# Reading a minibinder interface, edit by edit

The target is a Flavobacteriales protein annotated as containing a type I restriction enzyme R protein N-terminal domain. The sequence used here may be just one domain of it.

Target sequence: MRKLNLPLFDFKIKKEKEKNVIFDEIRKKWIILTPEEWVRQNFIKYILSKNYPKSLINCEKVFYINNIQKRYDIVVYNSSGETDILVECKSPKIKICNDHFDQVMRYNLELQSKNIIITNGLDHFYFYYDTNNKKYLQQKDLSIYTK

Starting binder, a helical miniprotein of 94 residues: SFADRIRALLEELWTSFAAVATSEEERREAESARRSSRRYGRGLDRGRGDEAFLFLLMSAAFYEKRHPDRISPEARRFLRGLSDRYDAIERARR

The predicted pose of the binder on its target:
Amino acid sequence: MRKLNLPLFDFKIKKEKEKNVIFDEIRKKWIILTPEEWVRQNFIKYILSKNYPKSLINCEKVFYINNIQKRYDIVVYNSSGETDILVECKSPKIKICNDHFDQVMRYNLELQSKNIIITNGLDHFYFYYDTNNKKYLQQKDLSIYTK
Amino acid sequence: SFADRIRALLEELWTSFAAVATSEEERREAESARRSSRRYGRGLDRGRGDEAFLFLLMSAAFYEKRHPDRISPEARRFLRGLSDRYDAIERARR
């Protein structure tokens, strides 16, 4: 598997009929291991390594924008049920560009997430909502979980 | 107007990044980003200043990461000051 710009984590990976599959600990099932799925699974482990409770992490959650069904990559809720983190994952082969930011911004119209993250596993961009100034600001990393 | 000042800030950003493009791929990326910038600028007439600012912030982060050694000191100061400039424009609107 390609080395990412994230800590090294352990995974359950096996080969099934000429394709690699990885075990998703959140959804508790085997998923076809694509380059983008590799980024998603590594970022889930990274979130867990920052002490976020596993029960608050959701993958591939469905939502609607203008009655069109969309699906998040990773969403983390706070203890009040509000969206705490929204992550958009891309394959490491894809350079992050403004069209990718457009997609995340559209998702966030519905979610109003406190934190927005865009990653291809090599480059990571972290933004958080500052309630005092009523705007997003950039930060360097994901914060450690606090209740 | 507030909208005109934010649109000018958006154009200043992309003019700065177009100046450092050295390959056809980089020029296409800069032009695509400029088109998106203008779309968010048009959204200002509908009260979407927060979306335009988030686009500015994200775009600056993207281009600074892609071109760390080709951005002039003047452009870097502009990028690092975007939040303060936006706040000043917001304050002047009130």

The target's site combines a helical region (Asn98 to Leu109), strands bearing Ile116, Phe125, Phe127 and Lys135 to Leu137, and loops bearing Lys95 to Cys97 and Asp123. The binder lays helix 3 across it, flanked by helices 2 and 4.

All structures and changes in binding described here come from computation, not measurement. Each candidate carries edits to the binder and is compared with the template, the best design up to that point.

## 1. Position 66

Changing arginine 66 to valine is disfavored by the calculation. In helix 3, Arg66 lies against the target's Lys95, positive charge beside positive charge. Valine removes that pairing but makes no lasting contact of its own, while the binder's Trp14 comes to touch the target's Asn98. The lost packing may outweigh any relief from repulsion. The starting design remains the template.

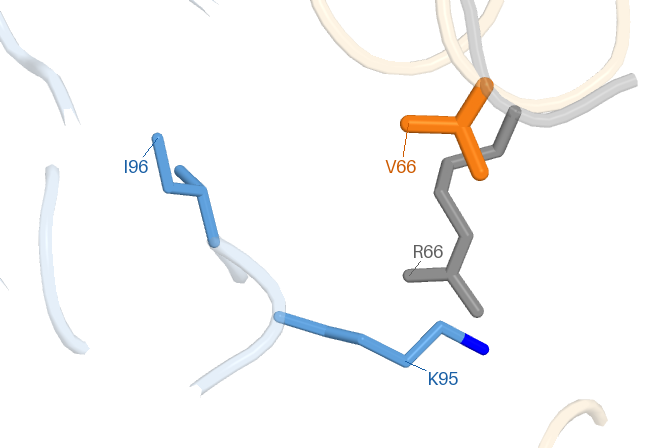
Arginine 66 to valine near target Lys95 and Ile96, with the old side chain gray, the new one orange and target residues blue. These views use one predicted model apiece and draw its polar contacts as dashes; a bond that most other predictions lack is treated as absent in the text.

## 2. Positions 58 and 83

Methionine 58 to arginine, together with serine 83 to phenylalanine, is predicted to be severely damaging. In the template, Met58 of helix 3 fills a hydrophobic patch formed by the target's Phe101, Met105, Ile116 and Phe127, and Ser83 of helix 4 hydrogen-bonds to the target's Lys135. The candidate cannot be placed reliably on the target. Burying a charge is a plausible cause, but either edit could contribute, and both are discarded.

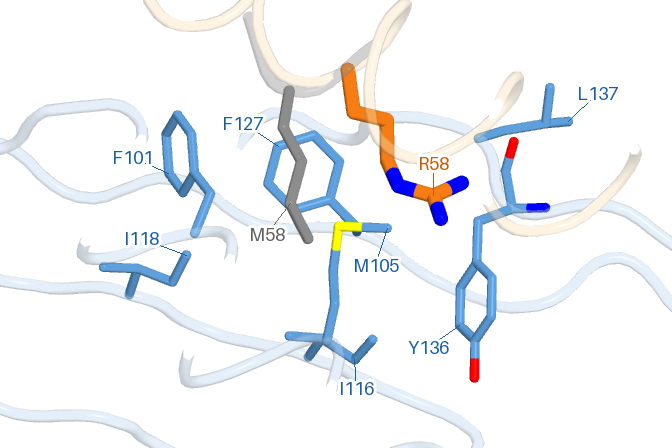
Methionine 58 to arginine, laid onto the earlier pose, near target Phe101, Met105, Ile116 and Phe127.

## 3. Position 83

The calculation strongly disfavors serine 83 to glutamine. Ser83 hydrogen-bonds to the target's Lys135 through both backbone and side chain, whereas the longer glutamine gives up these bonds and leans on the target's Leu137. One polar side chain need not substitute for another, since hydrogen bonds depend on reach and angle. The lost bonds may account for some of the penalty, and serine stays.

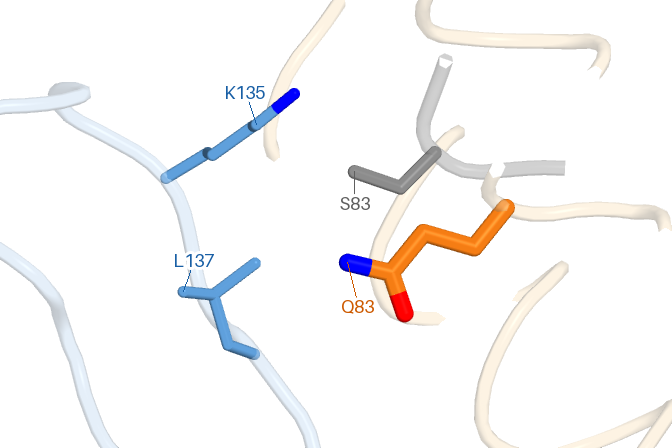
Serine 83 to glutamine, with target Lys135 and Leu137.

## 4. Positions 55 and 58

Phenylalanine 55 to tyrosine and methionine 58 to leucine are together predicted to be highly damaging. Phe55, in helix 3, only grazes the target's Asn98, Asp102 and Met105, while Met58 sits in the hydrophobic patch. One edit adds a hydroxyl, and the other replaces a flexible chain with a shorter, branched one. No dependable model of the complex emerges to separate their effects, and neither is kept.

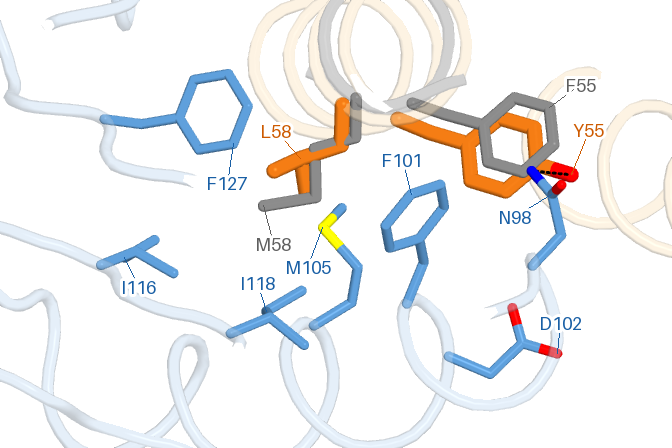
Phenylalanine 55 to tyrosine and methionine 58 to leucine, near target Asn98, Phe101, Asp102 and Met105.

## 5. Positions 53 and 58

Pairing phenylalanine 53 to leucine with methionine 58 to leucine is also heavily disfavored by the calculation. The template's Phe53, in helix 3, rests against the target's Lys135, whose long carbon chain suits a flat ring. The candidate gives up that ring and has no trustworthy placement. The edit shared with candidate 4 makes Leu58 a suspect, though neither candidate isolates it. The template is unchanged.

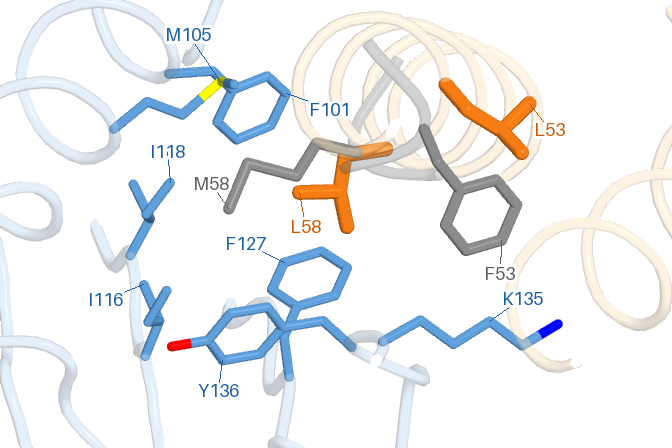
Phenylalanine 53 to leucine and methionine 58 to leucine, laid onto the earlier pose, near target Phe101, Met105, Phe127 and Lys135.

## 6. Positions 33 and 62

Alanine 33 to leucine, with phenylalanine 62 to leucine, is favored by the calculation. Position 33, in helix 2, still meets the target's Asn98, now with a larger side chain. In helix 3, Leu62 keeps the target's Cys97 and Phe101 as neighbors and exchanges Ile96 for Asn98 and Phe125.

The binder's Arg66 gains a hydrogen bond to the backbone of the target's Ile96, while the binder's Lys65 loses its salt bridge to the target's Asp123. The smaller residue at 62 may make room for the new bond, but the credit belongs to the pair. Both edits enter the template.

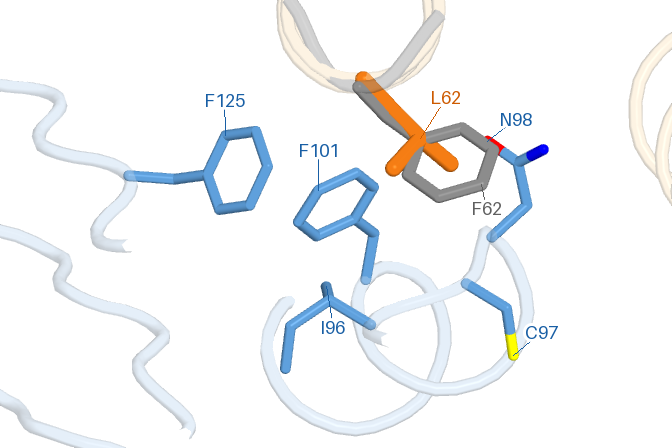
Phenylalanine 62 to leucine, among target Ile96, Cys97, Asn98, Phe101 and Phe125.

## 7. Positions 83 and 87

Serine 83 to tyrosine plus aspartate 87 to glutamate is predicted to be tolerated, with little net change. In helix 4, Glu87 preserves the salt bridge to the target's Lys135. Tyr83 trades the hydrogen bonds to that lysine for contact with the target's Leu137, and the binder's Leu57 leaves the target's Tyr136.

Glutamine made the same trade and fared far worse, so lost hydrogen bonds cannot be the whole explanation. The ring, the accompanying edit or the newer template may compensate. Neither edit is adopted.

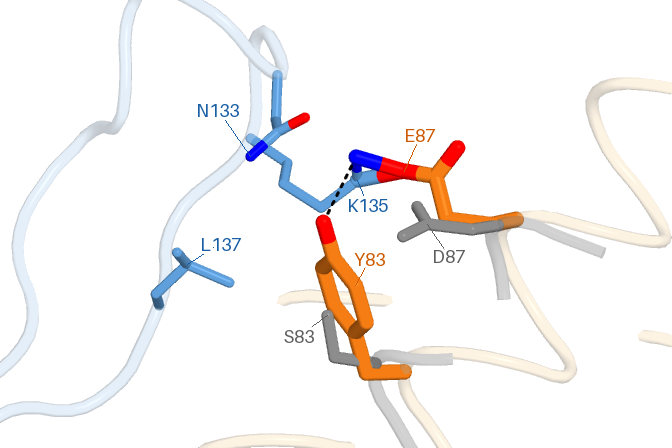
Serine 83 to tyrosine and aspartate 87 to glutamate, with target Asn133, Lys135 and Leu137.

## 8. Position 66

On the current template, arginine 66 to valine is predicted to be roughly neutral. Valine loses the contact with the target's Lys95 and the bond to the Ile96 backbone. Nearby contacts rearrange: the binder's Glu29 engages the target's Cys97 and Asn98, while the binder's Glu25, Tyr40 and Phe55 each lose an interaction. Glu29 may offset the losses, which would explain the milder result than in candidate 1. An edit's effect can depend on its background. Arg66 stays.

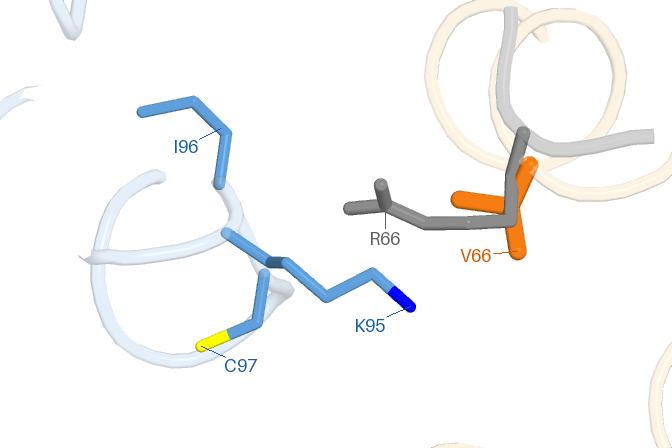
Arginine 66 to valine, near target Lys95, Ile96 and Cys97.

## 9. Position 58

Methionine 58 to glutamate is predicted to be very damaging. The contacts with the target's Phe101, Met105, Ile116 and Phe127 give way to a complex too uncertain to interpret. Glutamate is close to methionine in size, so the likely problem is stripping water from a charge in a nonpolar patch that offers it no partner. The edit is dropped.

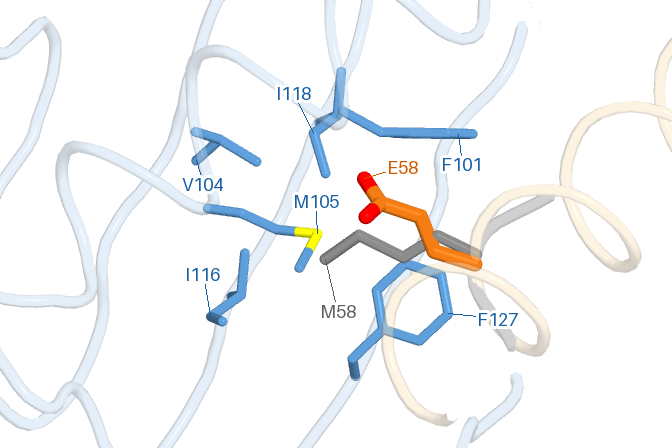
Methionine 58 to glutamate, laid onto the earlier pose, near target Phe101, Met105, Ile116 and Phe127.

## 10. Position 58

Taken alone, methionine 58 to leucine is disfavored by the calculation. Leucine still touches the target's Phe101, Met105 and Phe127, but no longer Ile116. Contacts gained by the binder's Glu51 and Lys65, with the target's Met105 and Asp123 respectively, do not make up the difference. The patch seems to reward methionine's reach as well as its hydrophobicity. The penalty is smaller than in candidates 4 and 5, which had additional edits and an older template. Met58 is retained.

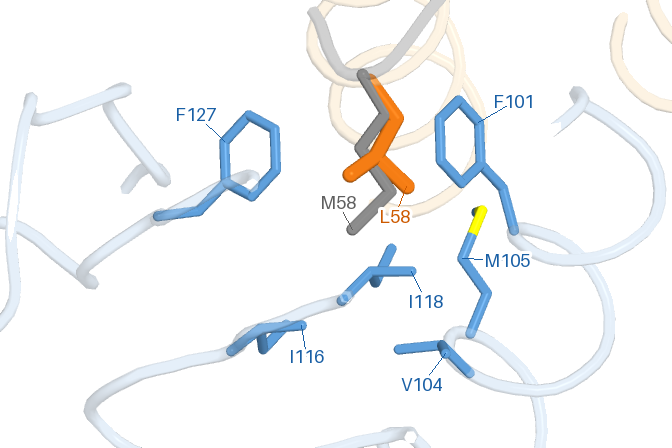
Methionine 58 to leucine, among target Phe101, Met105, Ile116 and Phe127.

## 11. Positions 29 and 54

The calculation disfavors glutamate 29 to arginine combined with leucine 54 to phenylalanine. In helix 2, Glu29 hardly meets the target's Lys95, whereas Arg29 lies against both it and Cys97, bringing positive charges together. In helix 3, Phe54 keeps the target's Met105 and Tyr136 and adds Ile116 and Phe127. However, the binder's Leu57 loses Tyr136 and its Met58 loses Ile116, as though the ring displaces them. Crowding or repulsion could be responsible, and the template stands.

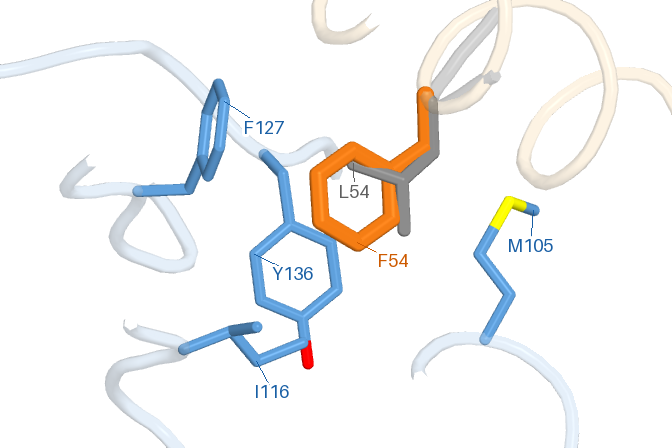
Leucine 54 to phenylalanine, with target Met105, Ile116, Phe127 and Tyr136.

## 12. Position 61

A large penalty accompanies alanine 61 to proline, which is predicted to be damaging. Ala61 fits against the target's Phe125 and Phe127, and with proline the calculation finds no convincing arrangement of the partners. Proline lacks the backbone NH needed for helical hydrogen bonding, so it probably distorts helix 3, which supplies most of the hydrophobic contacts. Alanine remains.

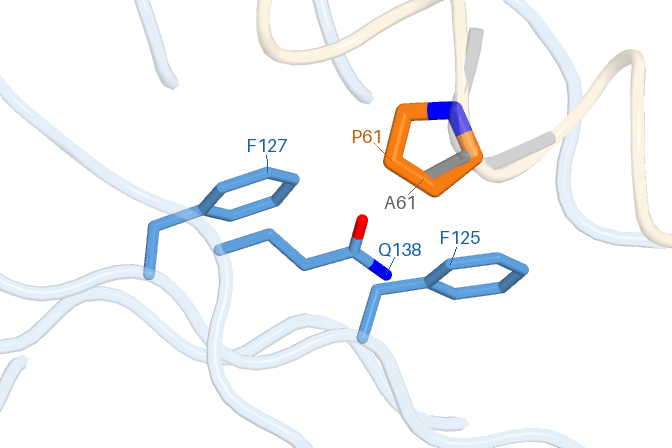
Alanine 61 to proline, near target Phe125, Phe127 and Gln138.

## 13. Position 2

Phenylalanine 2 to lysine is predicted to be advantageous. Neither side chain, in helix 1, makes a persistent contact with the target. The binder's distant Lys65 regains its salt bridge to the target's Asp123, but the contacts do not show why, or whether that causes the gain. Lysine generally suits a helix surface, so the effect may arise within the binder. Lys2 joins the template.

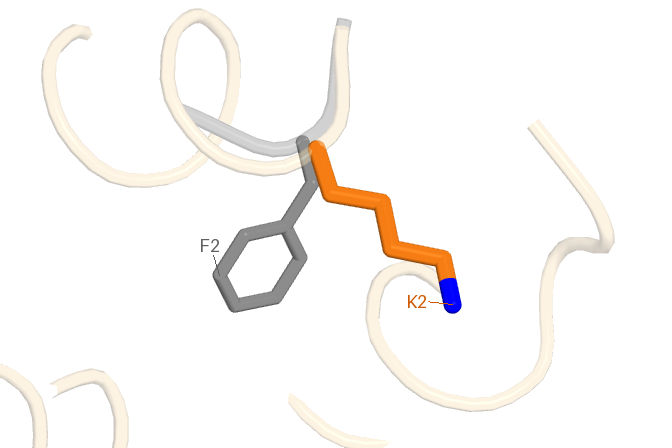
Phenylalanine 2 to lysine, with no target residue close enough to be drawn.

## 14. Position 65

Lysine 65 to histidine is predicted to be tolerated, leaving matters much as they were. From helix 3, both side chains lie against the target's Asp123 and Phe125, and histidine replaces the salt bridge to Asp123 with a hydrogen bond. A polar partner therefore seems sufficient, even without a full positive charge. With no clear gain, Lys65 is kept.

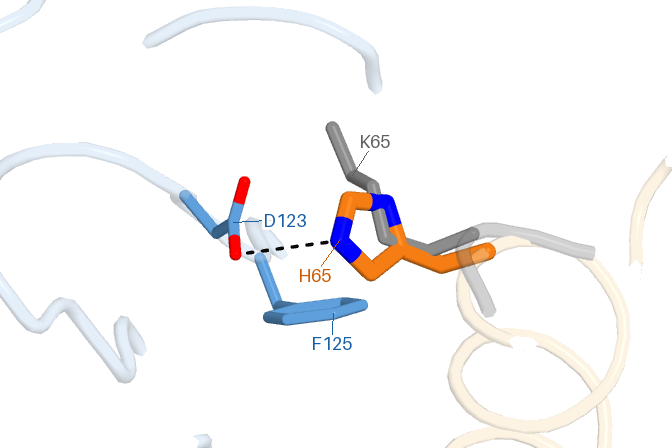
Lysine 65 to histidine, with target Asp123 and Phe125.

## 15. Positions 50 and 62

Aspartate 50 to asparagine, alongside leucine 62 to phenylalanine, is disfavored by the calculation. Position 50, in helix 3, only brushes the target's Lys134 in either form. The restored Phe62 regains the target's Ile96 and the binder's Met58 reaches the target's Ile118, but the binder's Arg66 loses its bond to the Ile96 backbone. This mirrors candidate 6 and suggests that the ring obstructs that bond, although the lost charge at 50 may also matter. Neither edit is carried forward.

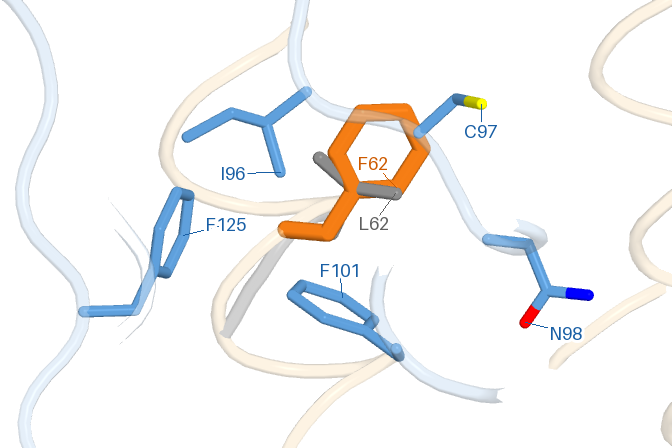
Leucine 62 to phenylalanine, among target Ile96, Cys97, Asn98, Phe101 and Phe125.

## 16. Position 51

With glutamate 51 to methionine, the prediction scarcely moves: the edit is tolerated. Glu51, early in helix 3, touches the target's Leu109, and methionine keeps this contact while adding the target's Met105. Perhaps this edge of the site is open enough to water that a charge costs little and extra nonpolar surface earns little. The template keeps Glu51.

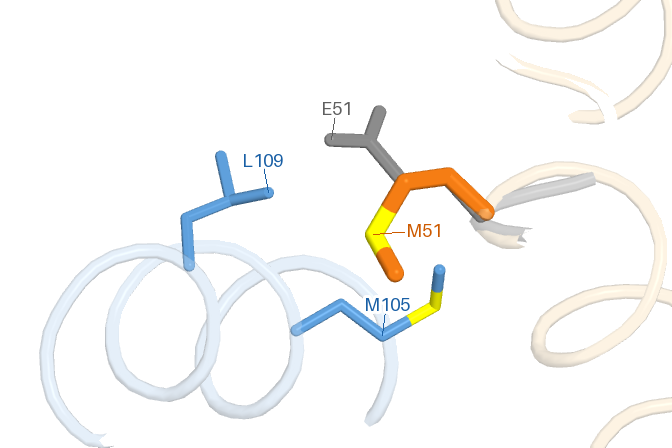
Glutamate 51 to methionine, with target Met105 and Leu109.

## 17. Position 53

Phenylalanine 53 to tryptophan is favored by the calculation. Tryptophan maintains the ring contact with the target's Lys135 and adds a hydrogen bond to the backbone of the target's Tyr136. Its indole NH is a donor that phenylalanine lacks, which probably explains the gain. Meanwhile, the target's Asn98 switches hydrogen-bond partners from the binder's Ser59 to its Ser36. Trp53 enters the template.

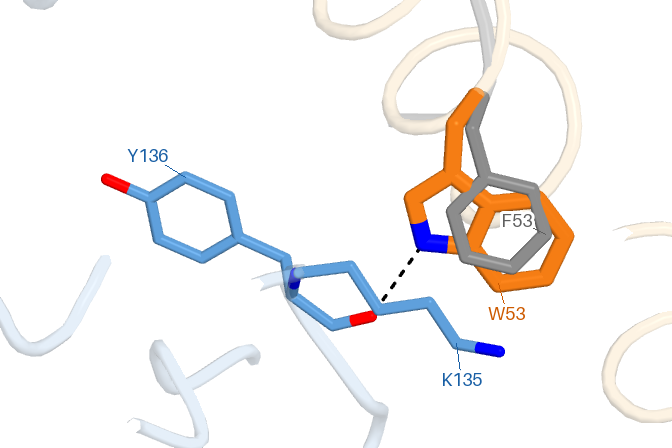
Phenylalanine 53 to tryptophan, with target Lys135 and Tyr136.

## The resulting design

Candidate 17 is the best design overall, with a confidently modelled interface and far better predicted binding than the start. It carries phenylalanine 2 to lysine, alanine 33 to leucine, phenylalanine 53 to tryptophan and phenylalanine 62 to leucine.

Final sequence: SKADRIRALLEELWTSFAAVATSEEERREAESLRRSSRRYGRGLDRGRGDEAWLFLLMSAALYEKRHPDRISPEARRFLRGLSDRYDAIERARR

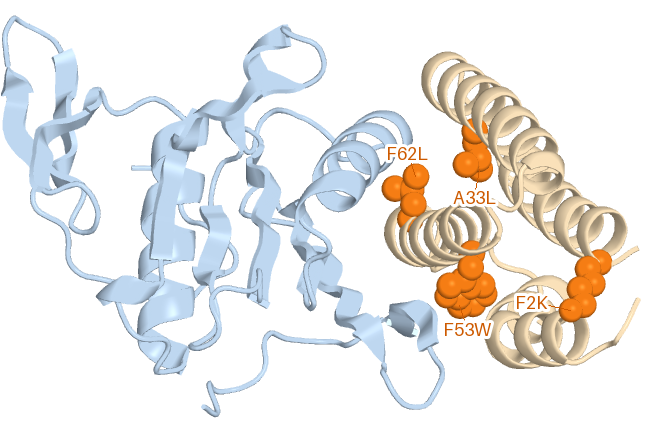
The whole final complex, with the target pale blue, the binder pale orange and side chains that differ from the start as orange spheres.

## What the target wants from a binder

The predictions favor an unbroken helix 3 with a nonpolar face. Its center is Met58, long and flexible enough to span the target's Phe101, Met105, Ile116 and Phe127, supported by the binder's Leu54, Leu57 and small Ala61. Leucine at 62 is favored in combination with leucine at 33, and tryptophan at 53 supplies both a ring and a hydrogen-bond donor.

Around this core, the favored design has matched polar partners. The binder's Ser83 and Asp87 hold the target's Lys135, its Lys65 meets Asp123, and its Arg66 bonds to the Ile96 backbone. From helix 2, Glu25 pairs with the target's Lys95, while Ser32, Ser36, Arg39 and Tyr40 serve the target's Asn98, Asp99 and Asp102. Positions 51 and 65 allow some latitude, and lysine is preferred to phenylalanine at 2, away from the interface.

The predictions argue against a charge or a shorter, branched chain at 58, proline at 61 and glutamine at 83. Phenylalanine at 54 or 62 also calls for caution, although each was disfavored only alongside another edit.